Editing a minibinder against a four helix bundle protein

The target, a four helix bundle protein from Bacteroidota, or possibly one domain of it: MDEFSFKNLVVWQKAMDFADECLQITEAIKGHFRLCEQLESCSCSVPQNIAEGKGRFSNKDFVRFLHFARGSLFEAITVLNIFFRRGYIQKSKLDLLELKSMEILKMLNALITSKR

The starting minibinder, 78 residues long: GVEESLERAIAEARRKSRLFGLMVRRAVRRARRRGALEPALPLLESFVRTLSRAPESRWFDANRAFRRRFGRFLRRHR

Folding the sequences together gives this model.
């Protein structure tokens, strides 16, 4: 095998950037360990599931992990909305992250369709 | 010091993959929040070594094993 094949997927690169931004947010918050760890967990799961799916031999397995990545993305957006309601992030930050998540979602859906 | 050792571990993992760097960085933060950075260092260095030597097909299993062991460690350092 040449190198890590998932590194070439734009959706994986975007998911990595999204996860990095989520970790930056939790780094700035003092306390609230469980809520911060929840965001870290689900946001990091997006690129992890894409990577694991790409490493699978069959398209059926790849699609399954792309659905897992999509679920993790939805969970991350839900937790980010909770962060906004609690005043940890401003509306402008939430809106930007939701815009980025919609881009990732469109890419996930397109990739799922192409592997049917 | 501990912080220098952690930065080396993160950098080493990141050289292999941004994903591995992210995974180690998250683990470091979990230990830091519990005041357990120093005792976590051997586990983190062992994890980085395992990831660095594992082929792509094996890193998921290595990550699952680490998460189990690290989870037990964190529960002991509440």
């Amino acid at each position: 095998m040449d190198e890590f094949s998932f590194k070439n997927l734009v959706v994986w690169q975007k998911a990595m950037d999204f996860a990095d931004e989520c970790l930056q947010i939790t780094e700035a918050i003092k306390g609230h360990f469980r809520l911060c760890e929840q965001l870290e967990s689900c946001s990091c799961s997006v690129p992890q599931n894409i990577a694991e799916g790409k490493g699978r031999f069959s398209n059926k397995d790849f699609v399954r992990f792309l659905h897992f990545a999509r679920g993790s993305l939805f969970e991350a957006i839900t937790v980010l909305n909770i962060f906004f309601r609690r005043g940890y992030i401003q509306k402008s930050k939430l809106d930007l992250l939701e815009l980025k998540s919609m881009e990732i979602l469109k890419m996930l859906n397109a990739l799922i369709t192409s592997k049917r | 010091g501990v912080e220098e050792s952690l930065e080396r571990a993160i950098a080493e993992a990141r050289r292999k993959s941004r994903l591995f760097g992210l995974m180690v960085r998250r683990a470091v933060r979990r230990a830091r929040r519990r005041g357990a950075l120093e005792p976590a260092l051997p586990l983190l260095e062992s994890f980085v070594r395992t990831l660095s030597r594992a082929p792509e097909s094996r890193w998921f299993d290595a990550n699952r094993a680490f998460r189990r062991r690290f989870g037990r460690f964190l529960r002991r350092h509440r």

The site is mostly helical. Binder helix 2 rests Leu19 and Leu22 on a largely nonpolar patch that includes target Met16, Leu23, Cys44 and Pro47, while its arginines pair with target Asp17, Asp20, Glu27, Glu37 and Glu40. The preceding binder loop meets target Phe4, and binder helix 4 reaches target Phe4, Phe6, Ala51 and Glu52. All structures and binding effects here are computed, not measured.

Each candidate is built from the running best and compared with it. Residues belong to the binder unless marked as the target's.

1. The pair p.Arg18Met/p.Arg34Met ranks far worse than the start. On helix 2, Arg18 forms salt bridges with target Asp17 and Asp20, and Arg34 with target Glu37. Methionine is long but uncharged, which may be why the candidate has no reliable modelled placement. Neither edit can be blamed individually.

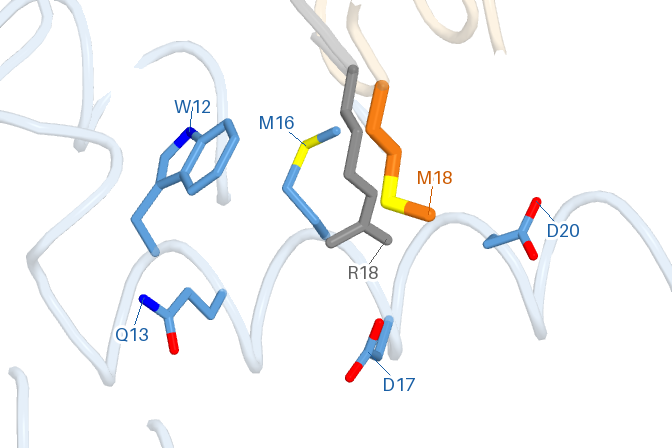
The edit p.Arg18Met near target Met16, Asp17 and Asp20, with the old side chain gray, the new one orange and target residues blue. Throughout, dashed lines are the polar contacts of just the one model drawn; only those that persist from model to model count as bonds in the text.

2. With p.Glu4Ala/p.Met23Phe, predicted binding is greatly reduced. Glu4, on helix 1, has no lasting contact with the target, while Met23, on helix 2, lies against target Gln48. A rigid ring may fit poorly there, but the new arrangement is uncertain and the edits are not separated.

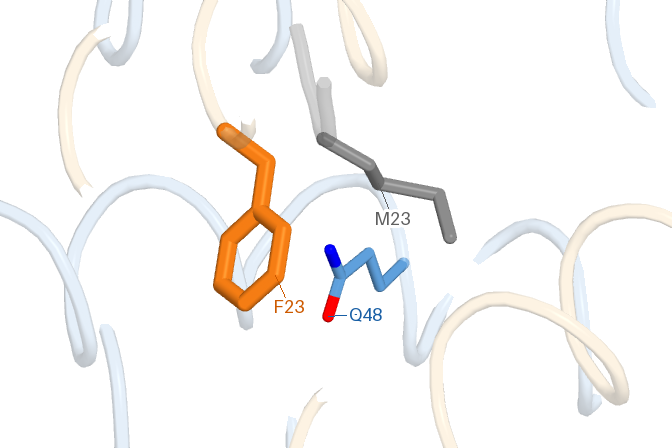
The edit p.Met23Phe beside target Gln48.

3. The candidate p.Arg30Glu/p.Phe60Arg comes out far behind in the prediction. Arg30, on helix 2, grazes target Glu37, and Phe60, on helix 4, covers target Ala51 and Glu52. No dependable complex emerges. Placing acid beside acid could contribute, as could losing the ring.

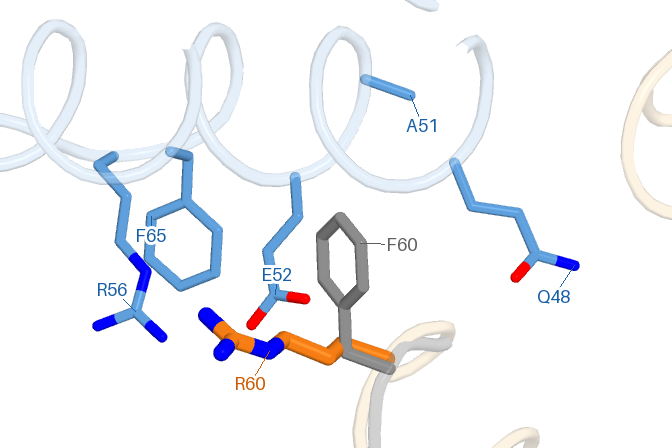
The edit p.Phe60Arg, overlaid on the earlier pose, near target Ala51, Glu52 and Phe65.

4. The single edit p.Arg30Lys is predicted to be deleterious. Lysine keeps the positive charge, yet the binder's position becomes uncertain. Arginine's marginal contact with target Glu37 does not explain this sensitivity.

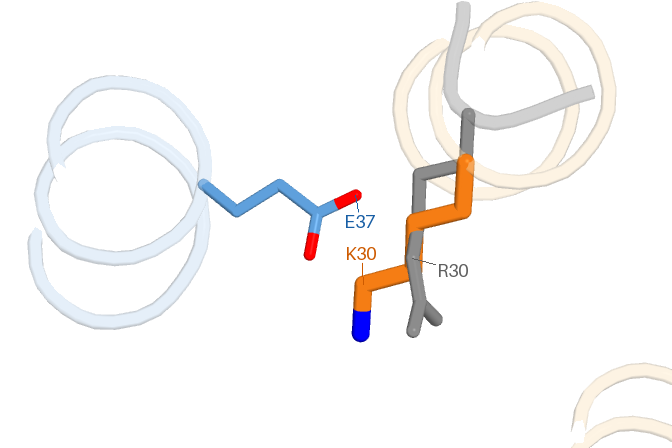
The edit p.Arg30Lys beside target Glu37.

5. On helix 2, p.Arg25His/p.Arg26Ala ranks far worse. Arg25 pairs with target Asp20 and Glu27, while Arg26 stretches over target Glu40, Ser41 and Cys44. The replacements give up both reach and charge, a plausible reason why the candidate finds no clear placement, though their separate effects are unknown.

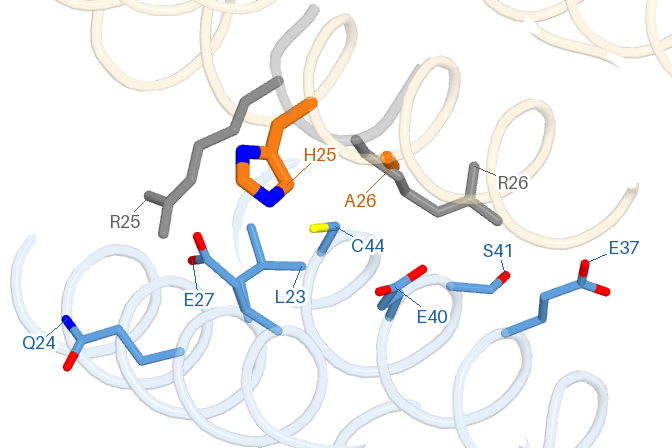
The edits p.Arg25His/p.Arg26Ala near target Leu23, Glu27, Glu40 and Cys44.

6. Carrying p.Glu56Val on helix 4, the binder is predicted to bind much more weakly. Despite its charge, Glu56 lies against target Phe4 and Phe6. Short, branched valine may miss those rings or strain the helix, but the modelled complex is too uncertain to tell.

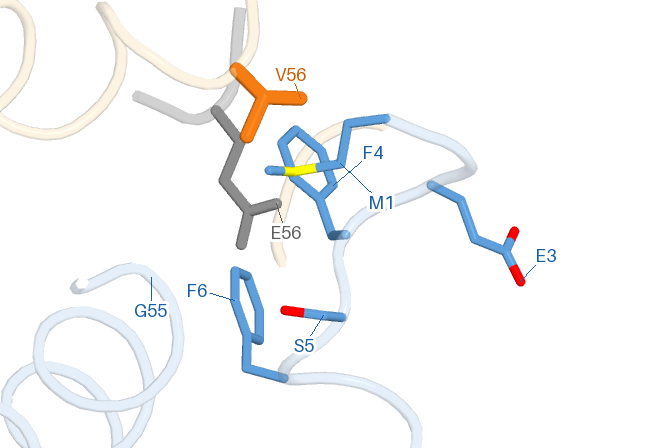
The edit p.Glu56Val, overlaid on the earlier pose, near target Phe4, Ser5 and Phe6.

7. The edit p.Leu19Tyr is predicted to be strongly deleterious. Leu19 projects from helix 2 into a space lined by target Phe6, Met16, Pro47 and Gln48. Tyrosine yields no convincing fit, perhaps because its ring and hydroxyl are too bulky and polar for that space.

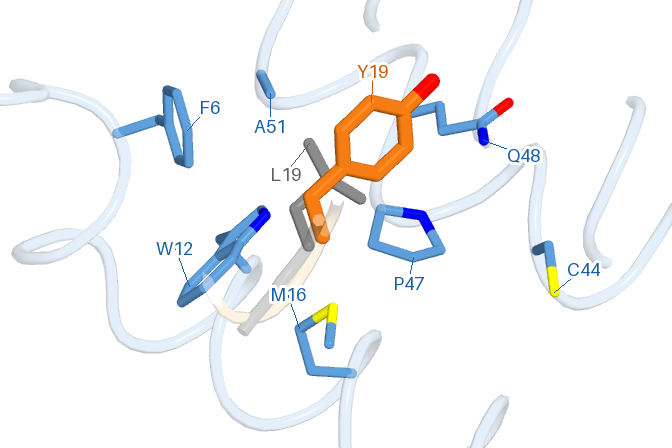
The edit p.Leu19Tyr, overlaid on the earlier pose, among target Phe6, Met16, Pro47 and Gln48.

8. Predicted binding is sharply reduced by p.Lys16Phe, on helix 1. Lys16 leans on target Phe4. Aromatic rings can pair well, but here the complex is no longer well defined, and the old contact alone does not say why.

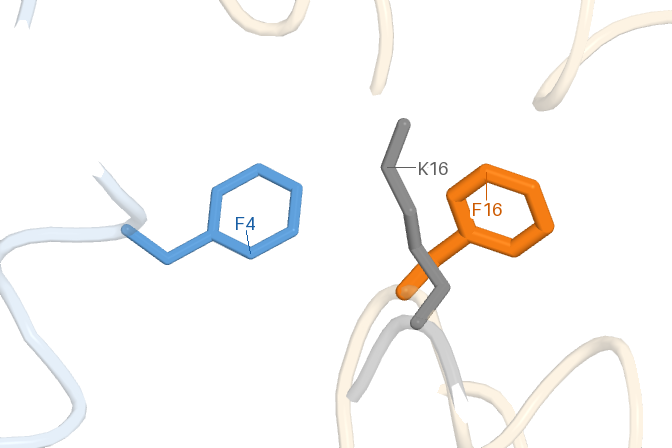
The edit p.Lys16Phe, overlaid on the earlier pose, beside target Phe4.

9. On helix 4, p.Phe60Lys ranks far worse. The ring over target Ala51 and Glu52 is gone, and the binder has no settled position. Together with candidate 3, this suggests that a nonpolar face suits the spot better than a positive charge, despite the nearby acid. The start remains the running best.

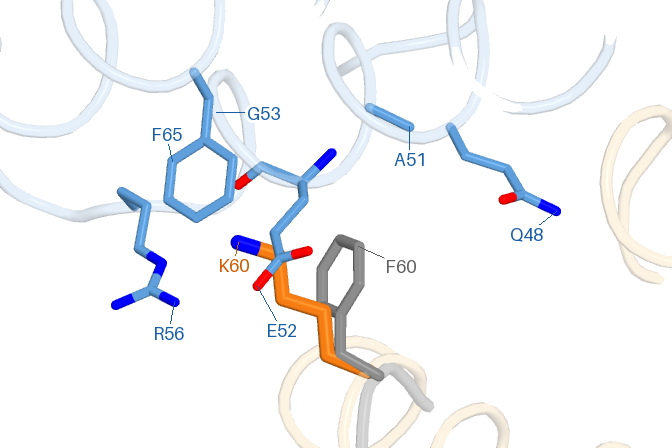
The edit p.Phe60Lys, overlaid on the earlier pose, near target Ala51, Glu52 and Phe65.

10. With p.Arg26Tyr on helix 2, predicted binding is improved. Tyrosine keeps contact with target Glu40 and Ser41, and Arg29 gains hydrogen bonds to target Thr26 and the backbone of target Leu23. Leu19 loses target Met16, and Arg25 its salt bridge to target Glu27. The ring may seat the helix more favorably overall. This becomes the running best.

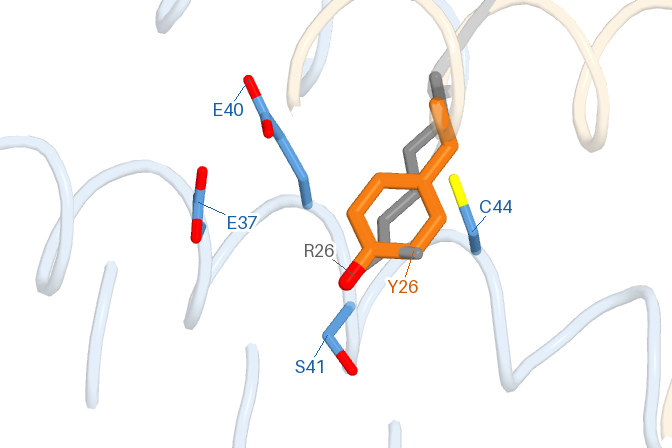
The edit p.Arg26Tyr near target Glu40, Ser41 and Cys44.

11. The edit p.Arg67Gln, on helix 4, is predicted to be neutral. A faint contact with target Gln48 disappears, while Arg25 recovers its salt bridge to target Glu27. Little seems to depend on this trade, and the edit is not kept.

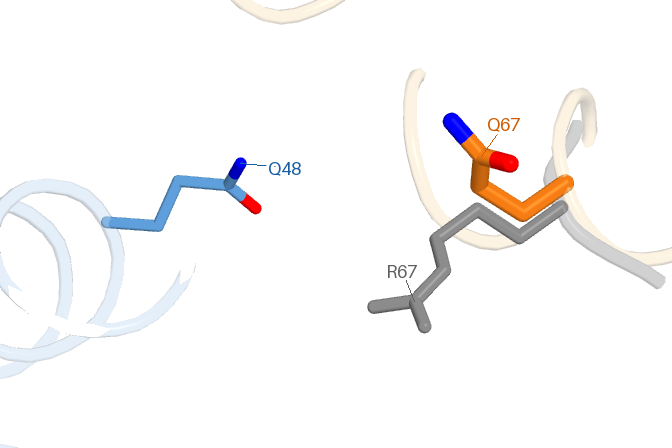
The edit p.Arg67Gln beside target Gln48.

12. One position along, p.Arg68Ala comes out behind in the prediction. Neither side chain steadily touches the target, so the effect is probably indirect. Arg29 loses its hydrogen bond to the backbone of target Leu23, which may outweigh its added contact with target Glu40 and Arg25's renewed pairing with target Glu27. Arg68 stays.

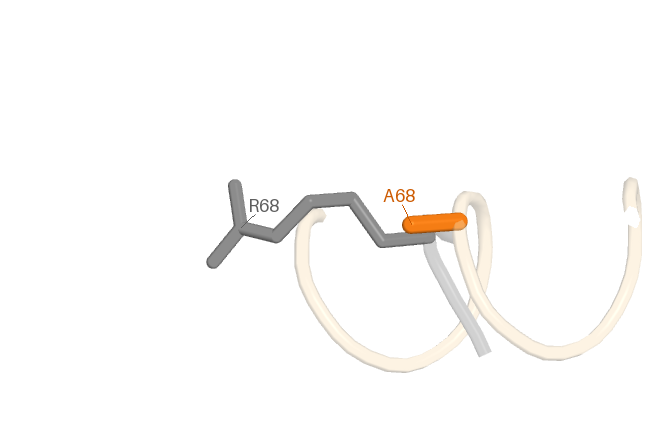
The edit p.Arg68Ala, with no target residue near enough to draw.

13. In the loop before helix 2, p.Ser17Asn ranks better. Serine touches target Phe4, whereas the larger asparagine meets target Phe6. Leu19 regains target Met16, Phe20 settles against target Phe4, and Glu56 hydrogen bonds to the backbone of target Ser5, suggesting a closer fit across this end of the site. The edit is carried forward.

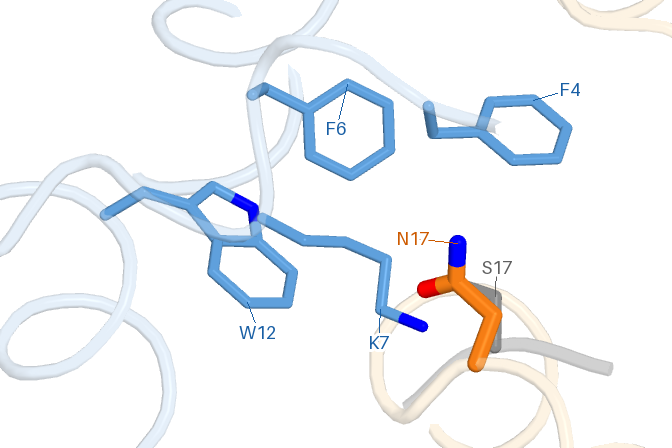
The edit p.Ser17Asn near target Phe4, Phe6 and Trp12.

14. On this background, p.Arg67Gln is predicted to be beneficial and joins the running best. Again the light touch on target Gln48 is lost, and now Asp61 approaches the like-charged target Glu52. These contacts do not explain the gain, but comparison with candidate 11 shows that an edit's outcome can vary with the surrounding sequence.

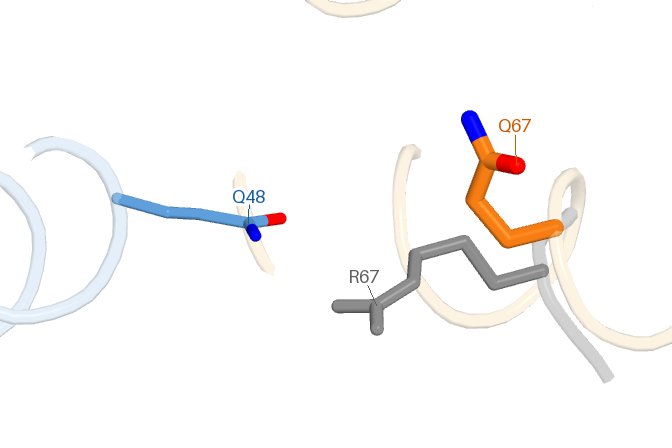
The edit p.Arg67Gln next to target Gln48.

15. The helix 2 pair p.Leu22Ile/p.Met23Gln comes out far behind in the prediction. Leu22 nestles against target Met16, Ala19 and Cys44, and Met23 against target Gln48. The candidate cannot be placed reliably. Isoleucine's branching near the backbone, glutamine's polarity or both may disturb this nonpolar center.

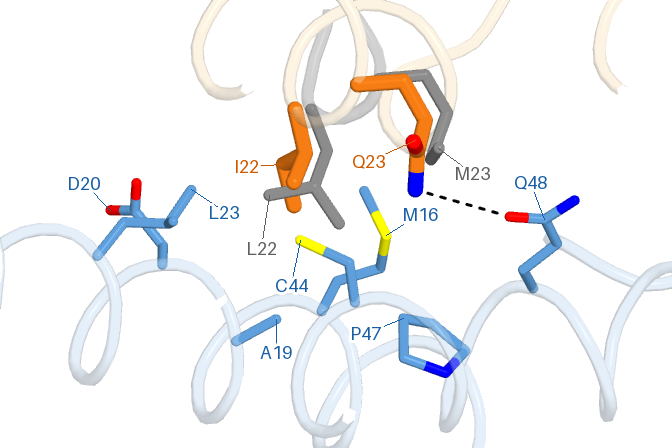
The edits p.Leu22Ile/p.Met23Gln near target Met16, Ala19, Cys44 and Gln48.

16. With p.Asn17Val/p.Asn63Leu, the binder is predicted to bind more tightly. In the loop, Asn17 now only skims target Phe4 and Phe6, whereas valine sits against the latter. On helix 4, leucine replaces a hydrogen bond to target Gln48 with packing. Leu19 trades target Phe6 for target Pro47, and Met23 gains target Cys44, though Leu22 loses target Ala19. Added nonpolar contact may help, but neither edit earns sole credit. Both are kept.

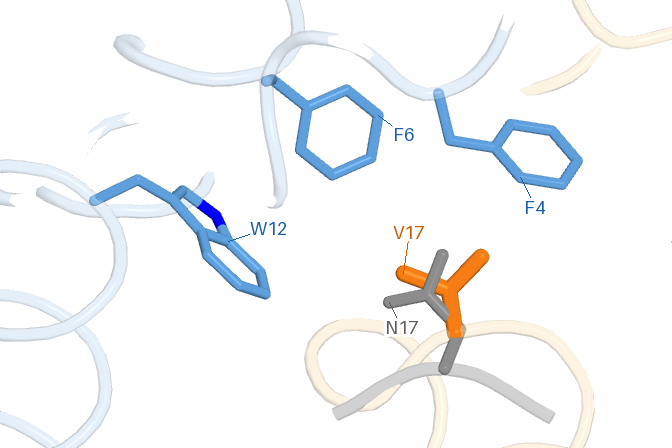
The edit p.Asn17Val near target Phe4, Phe6 and Trp12.

17. Predicted binding is greatly reduced by p.Arg30Tyr, on helix 2. Tyrosine touches target Glu37 and hydrogen bonds to target Glu40, but cannot keep the salt bridge Arg30 now makes with target Glu37. Farther away, Arg18 and Leu22 lose target Met16, and Arg18 parts from target Asp17. New local contacts seem to come at the cost of shifting the helix. Arg30 stays.

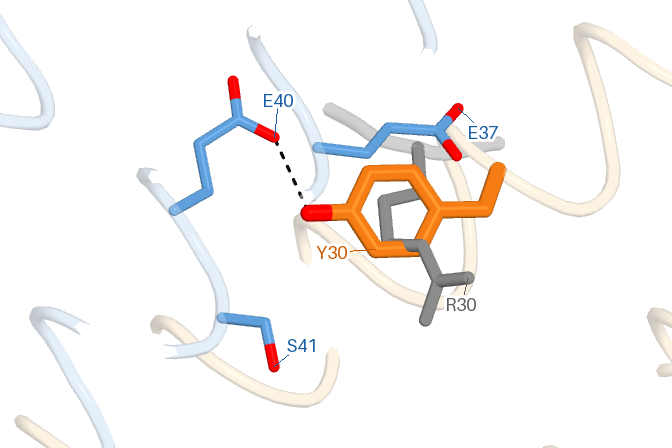
The edit p.Arg30Tyr near target Glu37, Glu40 and Ser41.

18. The pair p.Arg25Tyr/p.Glu56Met ranks far worse and is dropped. Arg25, on helix 2, forms a salt bridge with target Asp20, and Glu56, on helix 4, rests on target Phe4. No trustworthy arrangement remains. Either lost charge could matter, consistent with candidates 5 and 6.

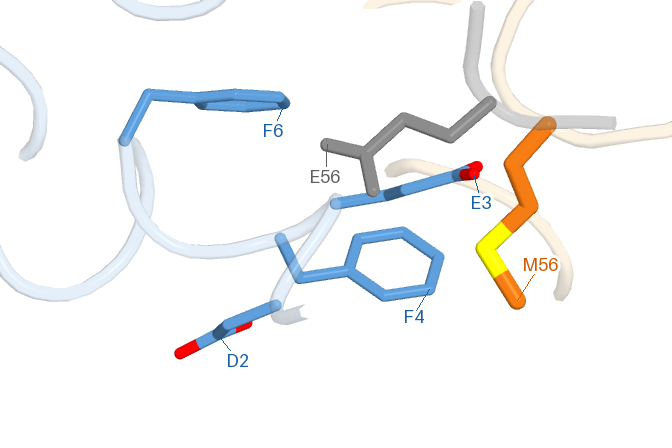
The edit p.Glu56Met near target Glu3, Phe4 and Phe6.

The best design overall is candidate 16, which carries p.Ser17Val/p.Arg26Tyr/p.Asn63Leu/p.Arg67Gln and ranks far better than the start, with a confidently predicted interface.

Its sequence: GVEESLERAIAEARRKVRLFGLMVRYAVRRARRRGALEPALPLLESFVRTLSRAPESRWFDALRAFQRRFGRFLRRHR

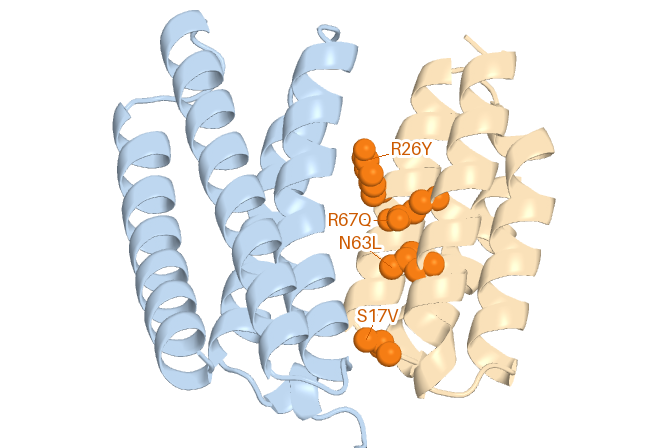
The final complex, with the target pale blue, the binder pale orange and side chains that differ from the start as orange spheres.

For this target, the predictions favor a helix with a nonpolar center and positively charged flanks. Leu19, Leu22 and Met23 cover the patch around target Met16, Cys44 and Pro47. Arginines at 18, 25, 29, 30, 33 and 34 pair with the target's acids, while position 26, which packs without a salt bridge, does better as tyrosine.

Beyond that helix, they favor keeping Lys16, Glu56 beside target Phe4, and Phe60 over target Phe6 and Ala51, with Arg64 paired to target Glu52. Valine at 17 and leucine at 63 are favored together, against target Phe6 and Gln48. Gln67 hydrogen bonds to target Gln48 in the final model, though its benefit depends on context.

The predictions argue against tyrosine at 19, a positive charge at 60, valine at 56 and replacing Arg30, even with lysine. Paired edits also caution against reshaping Leu22 and Met23 or removing the arginines that form salt bridges.